Interviewer: How does a helix grip a site where greasy side chains lie among exposed backbone groups and charges? The target is ChpC, a bacterial chemosensory pili system protein: MSEAIAGEVRSVLIPLVSGRLLLPNAAVAEVAAYQQAEPLDDAPAWLRGIVEWRRIKIPLIAFEGMLEEEWIREPGNRGRIAVVHTLNGDTSLPCFGIVCQSVPSLVRITTENIMPSESDGEISPVVQKSVLVNGETAMIPDLDEVEFMLLEAFETK

The starting minibinder is: MPESRRSRSARLFLYLAAIEARAIARQYERQESDEDGAEEFRRRAREILVQKMAVAGISSEEEAEEFIDEVLRRR

Predicted complex (target, then binder):
């Protein structure tokens, strides 16, 4: 509670293949070293599989693959996994991983450095808003939709 | 910056702030094991968001309630 500052949201920019995700620090449990996921049978391409984090198994997703399958790329040696808390308390899934193409950067978001993006008009269900952060594009994900798609993918197995 | 753009920037800031508030509330909920603790932390998350709304220029109670309903609604 005392950690939140009213005038700002401390955030990370998660590098994707051709864009960035914007998430509050509070939503990110850890940025961990990249590891290859153990594949799941018959999973959508964006669900890369399972990784082990702090002795638990969590799903790893390629966020761009939820937009277009052809955009999925394995990261190079700078790759990371952003471990993200689920926001829905009814799920059996405490966290999931997002593939980062490189080390996420820190940013403080205020009403002065976030602006609407011109491309905001054609948004996938998993993108809540397309924005400009200090003049560069980023996406605020719809974590509810991401979590719904994750649960749906697991429950059909 | 134009007023409509400033208003849109404020709403974008608040979409991000709502994710922050939900994440904070969820983490405290996990640390507290009873119903009273979870309800108290959800109330505090709402208080955090209200304070951010005031800083962002949303001071009408009706406007604030509409935004809270929009961003804190569960599926």
């Amino acid at each position: 509670m005392s950690e939140a500052i009213a005038g700002e949201v401390r955030s990370v920019l998660i590098p994707l293949v051709s864009g960035r995700l914007l998430l509050p620090n509070a939503a990110v449990a850890e940025v961990a070293a990249y590891q290859q996921a153990e594949p799941l049978d018959d999973a959508p391409a964006w669900l890369r599989g399972i990784v082990e984090w702090r002795r638990i198994k969590i799903p790893l997703i390629a966020f761009e693959g939820m937009l277009e399958e052809e955009w999925i790329r394995e990261p190079g040696n700078r790759g990371r996994i952003a471990v993200v808390h689920t926001l829905n308390g009814d799920t059996s899934l405490p966290c999931f991983g997002i593939v980062c193409q490189s080390v996420p950067s820190l940013v403080r978001i205020t009403t002065e450095n976030i602006m609407p993006s011109e491309s905001d008009g054609e948004i996938s269900p998993v993108v809540q808003k397309s924005v400009l952060v200090n003049g560069e594009t980023a996406m605020i994900p719809d974590l509810d939709e991401v979590e719904f798609m994750l649960l749906e993918a697991f429950e059909t197995k | 910056m134009p007023e409509s753009r400033r208003s849109r920037s404020a709403r974008l800031f608040l979409y991000l702030a709502a994710i922050e508030a939900r994440a904070i509330a969820r983490q405290y909920e996990r640390q507290e094991s009873d119903e009273d603790g979870a309800e108290e932390f959800r109330r505090r998350a709402r208080e955090i968001l209200v304070q951010k709304m005031a800083v962002a220029g949303i001071s009408s109670e009706e406007e604030a309630e509409e935004f809270i309903d929009e961003v804190l609604r569960r599926r």

Designer: It has to cover the greasy parts while leaving polar groups satisfied. These structures and binding effects are all predictions, with no binder made or tested.

Interviewer: Take binder edits Q27F/F41E/V50E. Q27 hydrogen-bonds to the target's A26 backbone, while the others have no steady contact.

Designer: Predicted binding is about the same. F27 loses the bond and E41 only grazes target L87, so that bond seems dispensable.

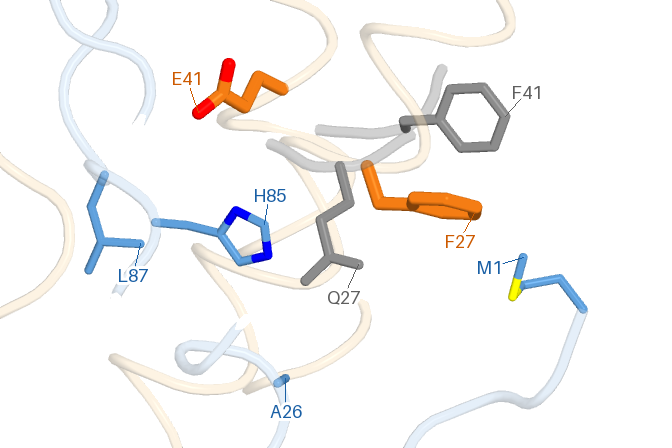
Q27F/F41E near target A26, H85 and L87, with old side chains gray, new ones orange and target residues blue. Only one of the repeated predictions is pictured each time, with dashes for its possible hydrogen bonds; a bond that most other predictions lack is treated as absent in the text.

Interviewer: And R8M/R30W/I48T? R8 touches target P116, R30 bonds to target P94's backbone, and I48 grazes target A4.

Designer: Little change in affinity is expected. M8 and W30 still rest against those prolines, which may suffice.

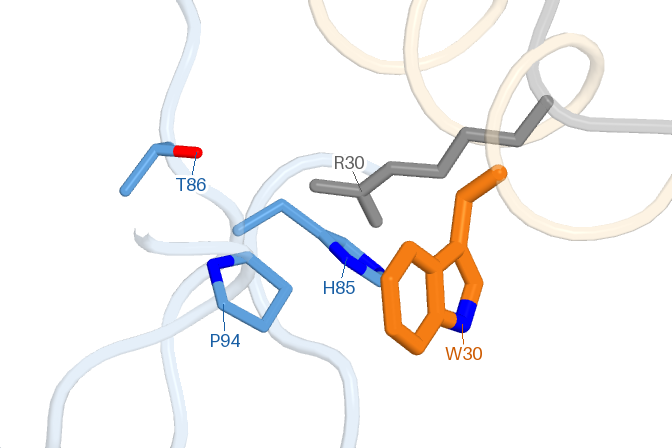
R30W beside target H85, T86 and P94.

Interviewer: What about L12F/A17I/E20R? L12 nestles among target I114, M115, P116, K129 and V131. A17 grazes target V9, and E20 touches target V9 and P24.

Designer: Predicted binding is weaker. F12 keeps the same neighbors, but R20 loses V9, and binder K52 and V55 lose contacts too. Extra bulk may shift the helices, though no edit is isolated.

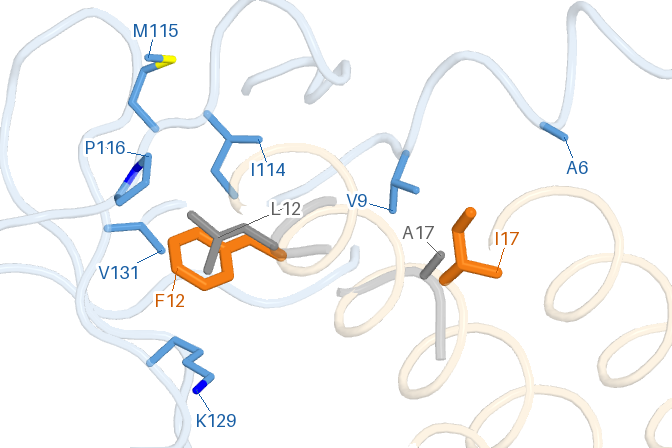
L12F/A17I with target V9, I114, P116 and V131.

Interviewer: In A23I/Q51E/K52A, A23 touches target A26 and A27, Q51 grazes target A6, and K52 bonds to the target backbone at I5 and E8.

Designer: Predicted binding holds steady. I23 also reaches target H85 and L87, perhaps offsetting the contacts lost at binder positions 51 and 52.

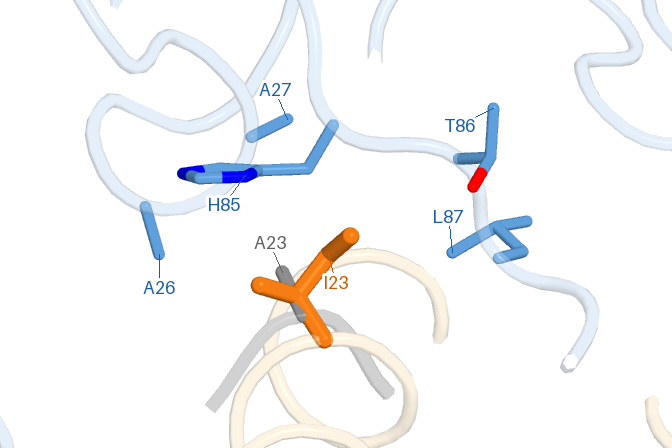
A23I among target A26, A27, H85 and L87.

Interviewer: How does M1N/R5W/A23F fare? Binder M1 and R5 both touch target M115.

Designer: Expected affinity hardly moves. N1 lets go, W5 keeps M115, and F23 extends to target H85, L87 and L143. Position 23 apparently has room to spare.

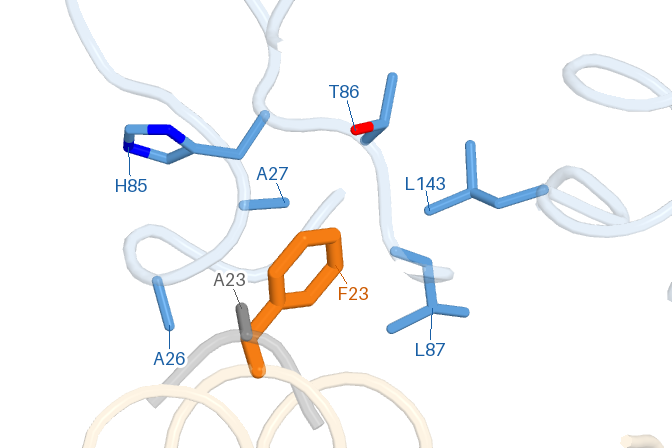
A23F near target A26, H85, L87 and L143.

Interviewer: Consider L12R/R26E/V55A. Besides L12 in its greasy patch, this replaces R26, on the target's L87–G89 loop, and V55, on target A6.

Designer: Predicted binding is far weaker, with no reliable placement of the binder. Burying a charge at position 12 is a plausible cause, though the other edits may contribute.

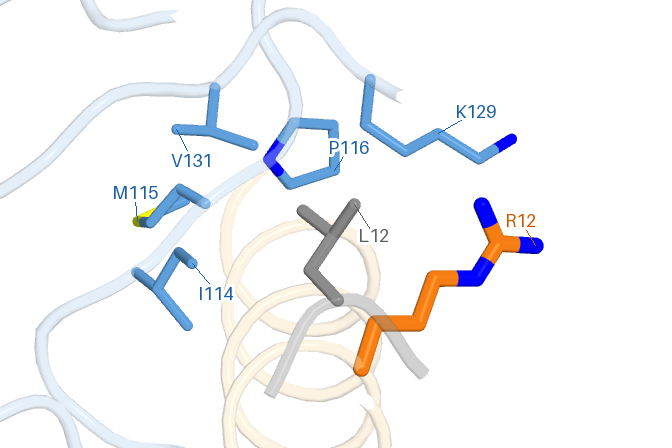
L12R overlaid near target I114, M115, P116 and V131.

Interviewer: And E20H/Y28R/F41R? E20 lies on target V9 and P24, Y28 touches target M1, and F41 has no steady partner.

Designer: No real change is predicted. H20 keeps both neighbors and adds target A4, while R28 loses contact. Position 20 seems not to require an acid.

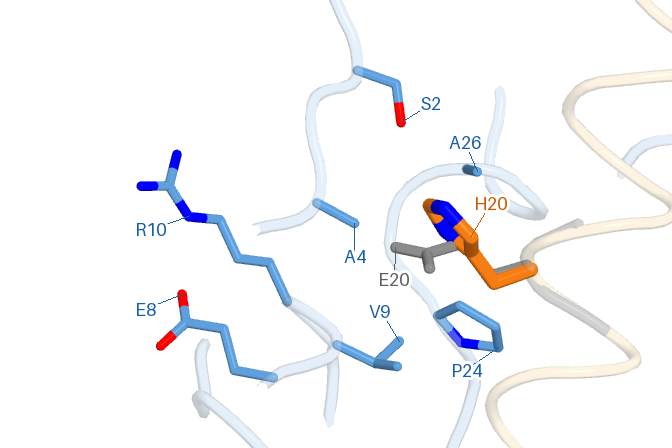
E20H beside target A4, V9 and P24.

Interviewer: L12R/Y28K/K52L replaces the leucine by target V131, the tyrosine on target M1 and the lysine bonded to target backbone.

Designer: It is expected to reduce affinity sharply. The binder sits differently, with R12 bonding to target L87's backbone and L52 on target V9 and I114. Arginine probably suits the original patch poorly.

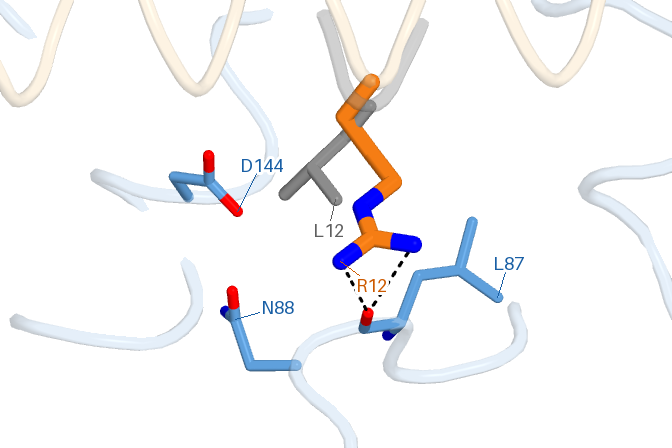
L12R, with designs superimposed, near target L87, N88 and D144.

Interviewer: What of S9F/R22Y/F41W? S9 bonds to target I114's backbone, R22 forms a salt bridge with target D144, and F41 is free.

Designer: Predicted binding weakens. Both polar links vanish, F9 lies on target M115 and P116, and binder R5 and R8 lose those partners. Crowding or the missing salt bridge could explain it.

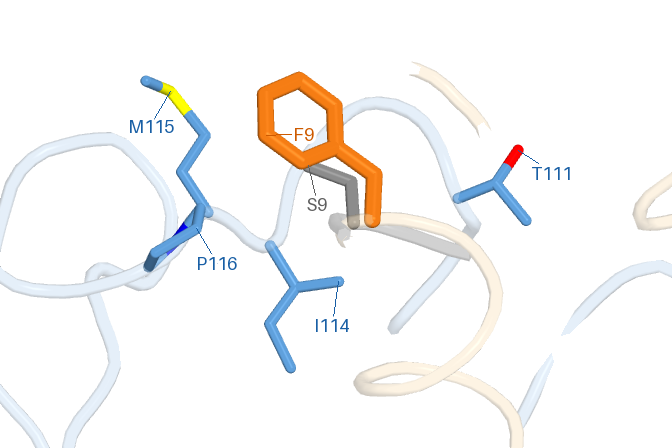
S9F near target T111, I114, M115 and P116.

Interviewer: Then F13T/A17Y/R26N. F13 spans target G7–V9 and I109–T111, A17 grazes target V9, and R26 lies along the target's L87 loop.

Designer: Predicted binding is roughly unchanged. T13 retains only T110 and T111, but N26 bonds to target T86's backbone and binder S9 packs closer, possibly compensating.

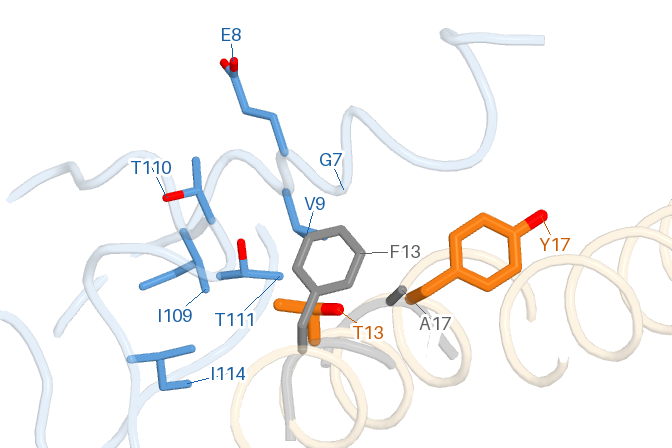
F13T/A17Y with target V9, I109, T110 and T111.

Interviewer: L12R/I24L/K52L pairs the edits at the greasy patch and backbone-bonding lysine with one at I24, which touches target A26.

Designer: This is expected to reduce affinity. The binder repositions, with R12 pairing with target D144 and L24 touching target E8. Again the charge seems to favor a polar partner over the patch.

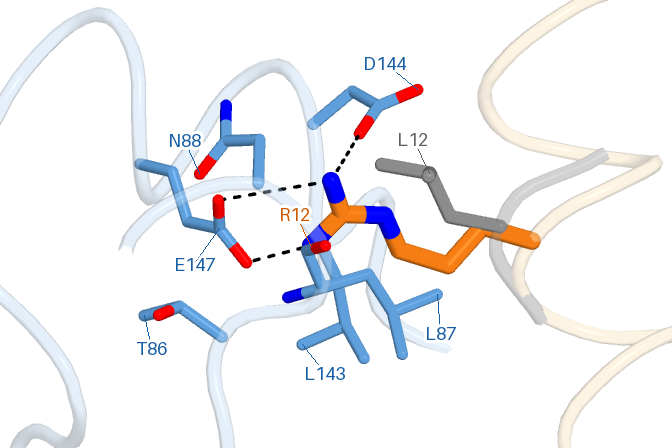
L12R, with designs superimposed, near target L87 and D144.

Interviewer: And A17F/K52E/R75N? A17 grazes target V9, K52 bonds to target backbone, and R75 pairs with target E145.

Designer: Expected affinity stays level. F17 reaches target A4, but the backbone bonds and salt bridge disappear, suggesting neither is essential.

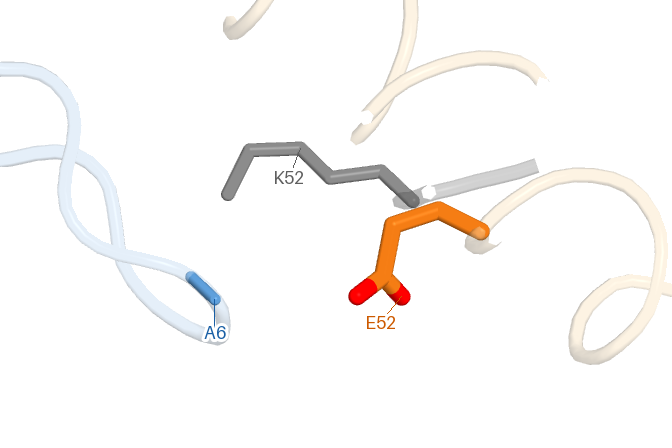
K52E, with designs superimposed, beside target A6.

Interviewer: R8W/R26H/R30T replaces the arginines on target P116, L87 and P94. What happens?

Designer: Predicted binding is similar. W8 keeps P116, T30 loses contact, and H26 and binder R22 bond to L87's backbone. That loop appears to accept various polar partners.

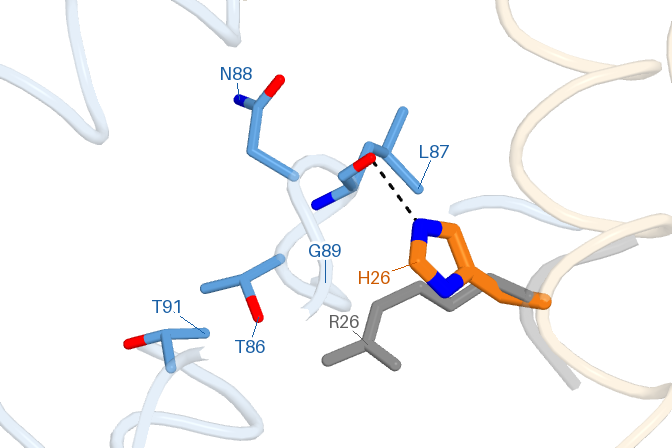
R26H along target T86, L87, N88 and G89.

Interviewer: In M1Q/F13L/I48V, binder M1 touches target M115, F13 covers target V9 and its surroundings, and I48 grazes target A4.

Designer: Predicted binding barely shifts, so the starting design remains the best design so far. Q1 and V48 lose contact, but L13 still covers target E8, V9 and I109, perhaps enough here.

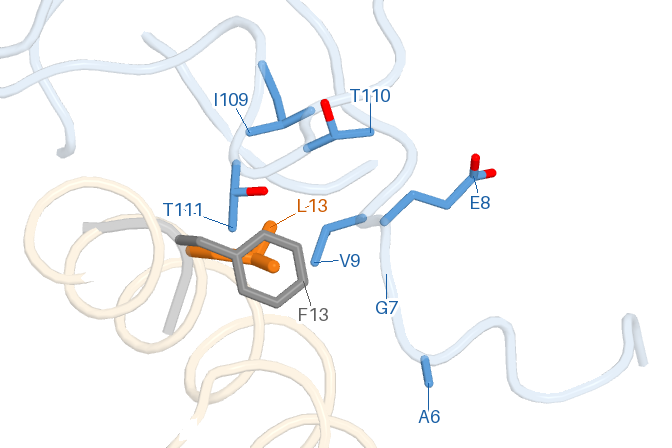
F13L near target E8, V9, I109 and T111.

Interviewer: What about E29A/A54R/I58F? None of these binder residues steadily touches the target.

Designer: Predicted binding is stronger, and this variant becomes the best design so far. The new residues make no steady contact either. Binder R22 gains a hydrogen bond to target N88 while R30 loses its bond to target P94, so contacts don't clearly explain the gain.

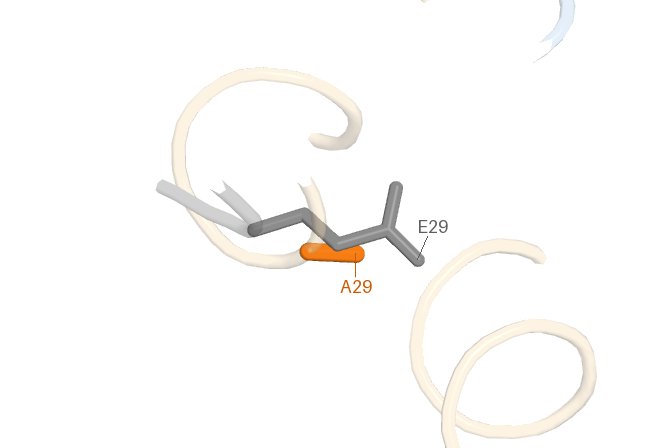
E29A, with no target residue close enough to draw.

Interviewer: On that background, take S9A/L12V/Q27F. S9 bonds to target I114's backbone, L12 fills its patch, and Q27 now only grazes target A26.

Designer: These edits are expected to enhance affinity, and they carry forward too. A9 rests on target T111, V12 keeps the patch except target K129, and F27 has no steady contact. Smaller side chains may seat the helix better, but the credit can't be divided.

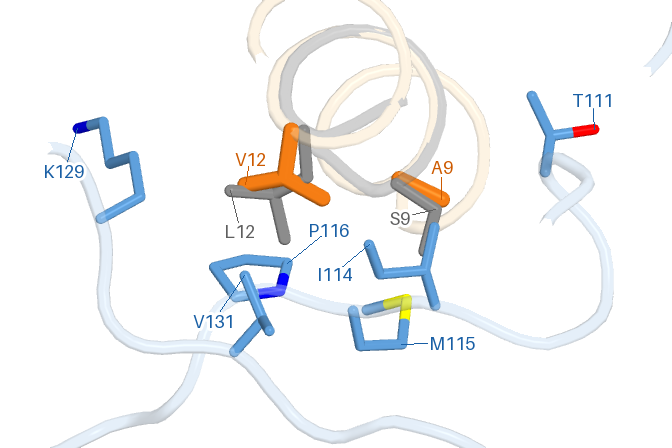
S9A/L12V with target T111, I114, P116 and V131.

Interviewer: And A10R/A18R/I19L? A10 grazes target T111, A18 has no steady partner, and I19 touches target P24.

Designer: Against the best design so far, predicted binding is much weaker. R10 presses on T111 and L19 keeps P24, while binder V12, L16 and I24 each lose contact area. The long arginines may disturb the seating.

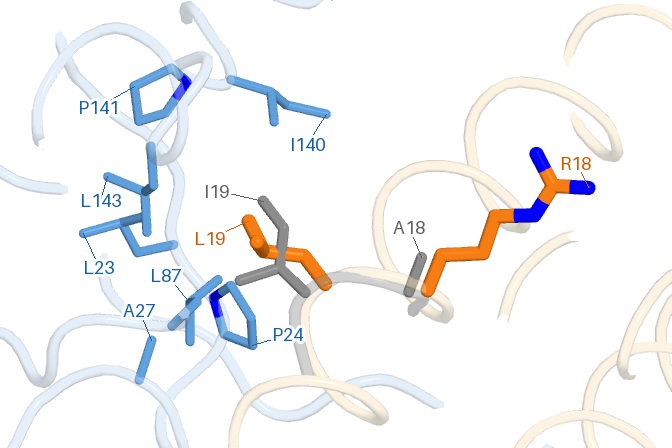
A18R/I19L near target P24, L87 and I140.

Interviewer: What about F13L/R30K/V55A? F13 spans its broad patch, R30 now bonds to target T86, and V55 touches target A6 and G7.

Designer: A large reduction in affinity is expected. L13 loses target G7 and E8, K30 loses T86, and A55 loses G7. F13L was tolerated in an earlier variant, so the combined losses or the changed background may matter.

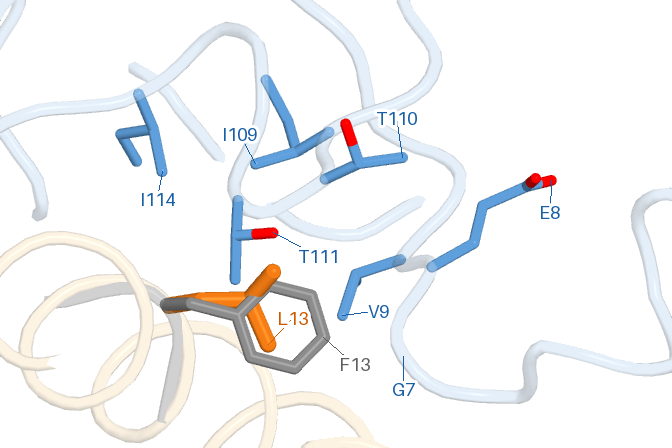
F13L beside target G7, E8, V9 and I109.

Interviewer: Which design is best overall?

Designer: The one carrying S9A/L12V/Q27F/E29A/A54R/I58F, whose predicted binding is far stronger than at the start: MPESRRSRAARVFLYLAAIEARAIARFYARQESDEDGAEEFRRRAREILVQKMRVAGFSSEEEAEEFIDEVLRRR

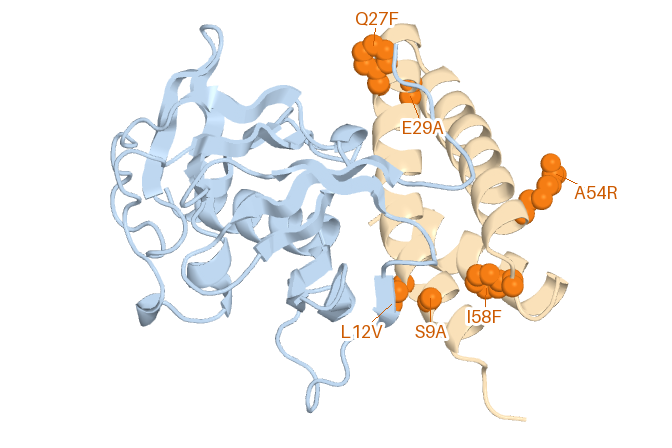
The final complex, with target pale blue, binder pale orange and changed side chains as orange spheres.

Interviewer: What does this target want from a binder?

Designer: The predictions favor a nonpolar stripe along the first helix: small A9 against target T111, compact V12 by target I114 and V131, F13 across target V9 and I109, and L16 and I19 around target P24. L16 was never edited, so its role is inferred from contacts.

At the edges, the favored design has R22 paired with target D144, R26 and R30 bonding to the target's T86–L87 stretch, and V55 covering target A6 and G7. Binder positions 8 and 23 tolerate larger side chains.

Since edits came in groups, the warnings are tentative. The predictions disfavor charge or an aromatic ring at binder position 12, bulk at 9, the A10R/A18R/I19L combination, and trimming positions 13, 30 and 55 together.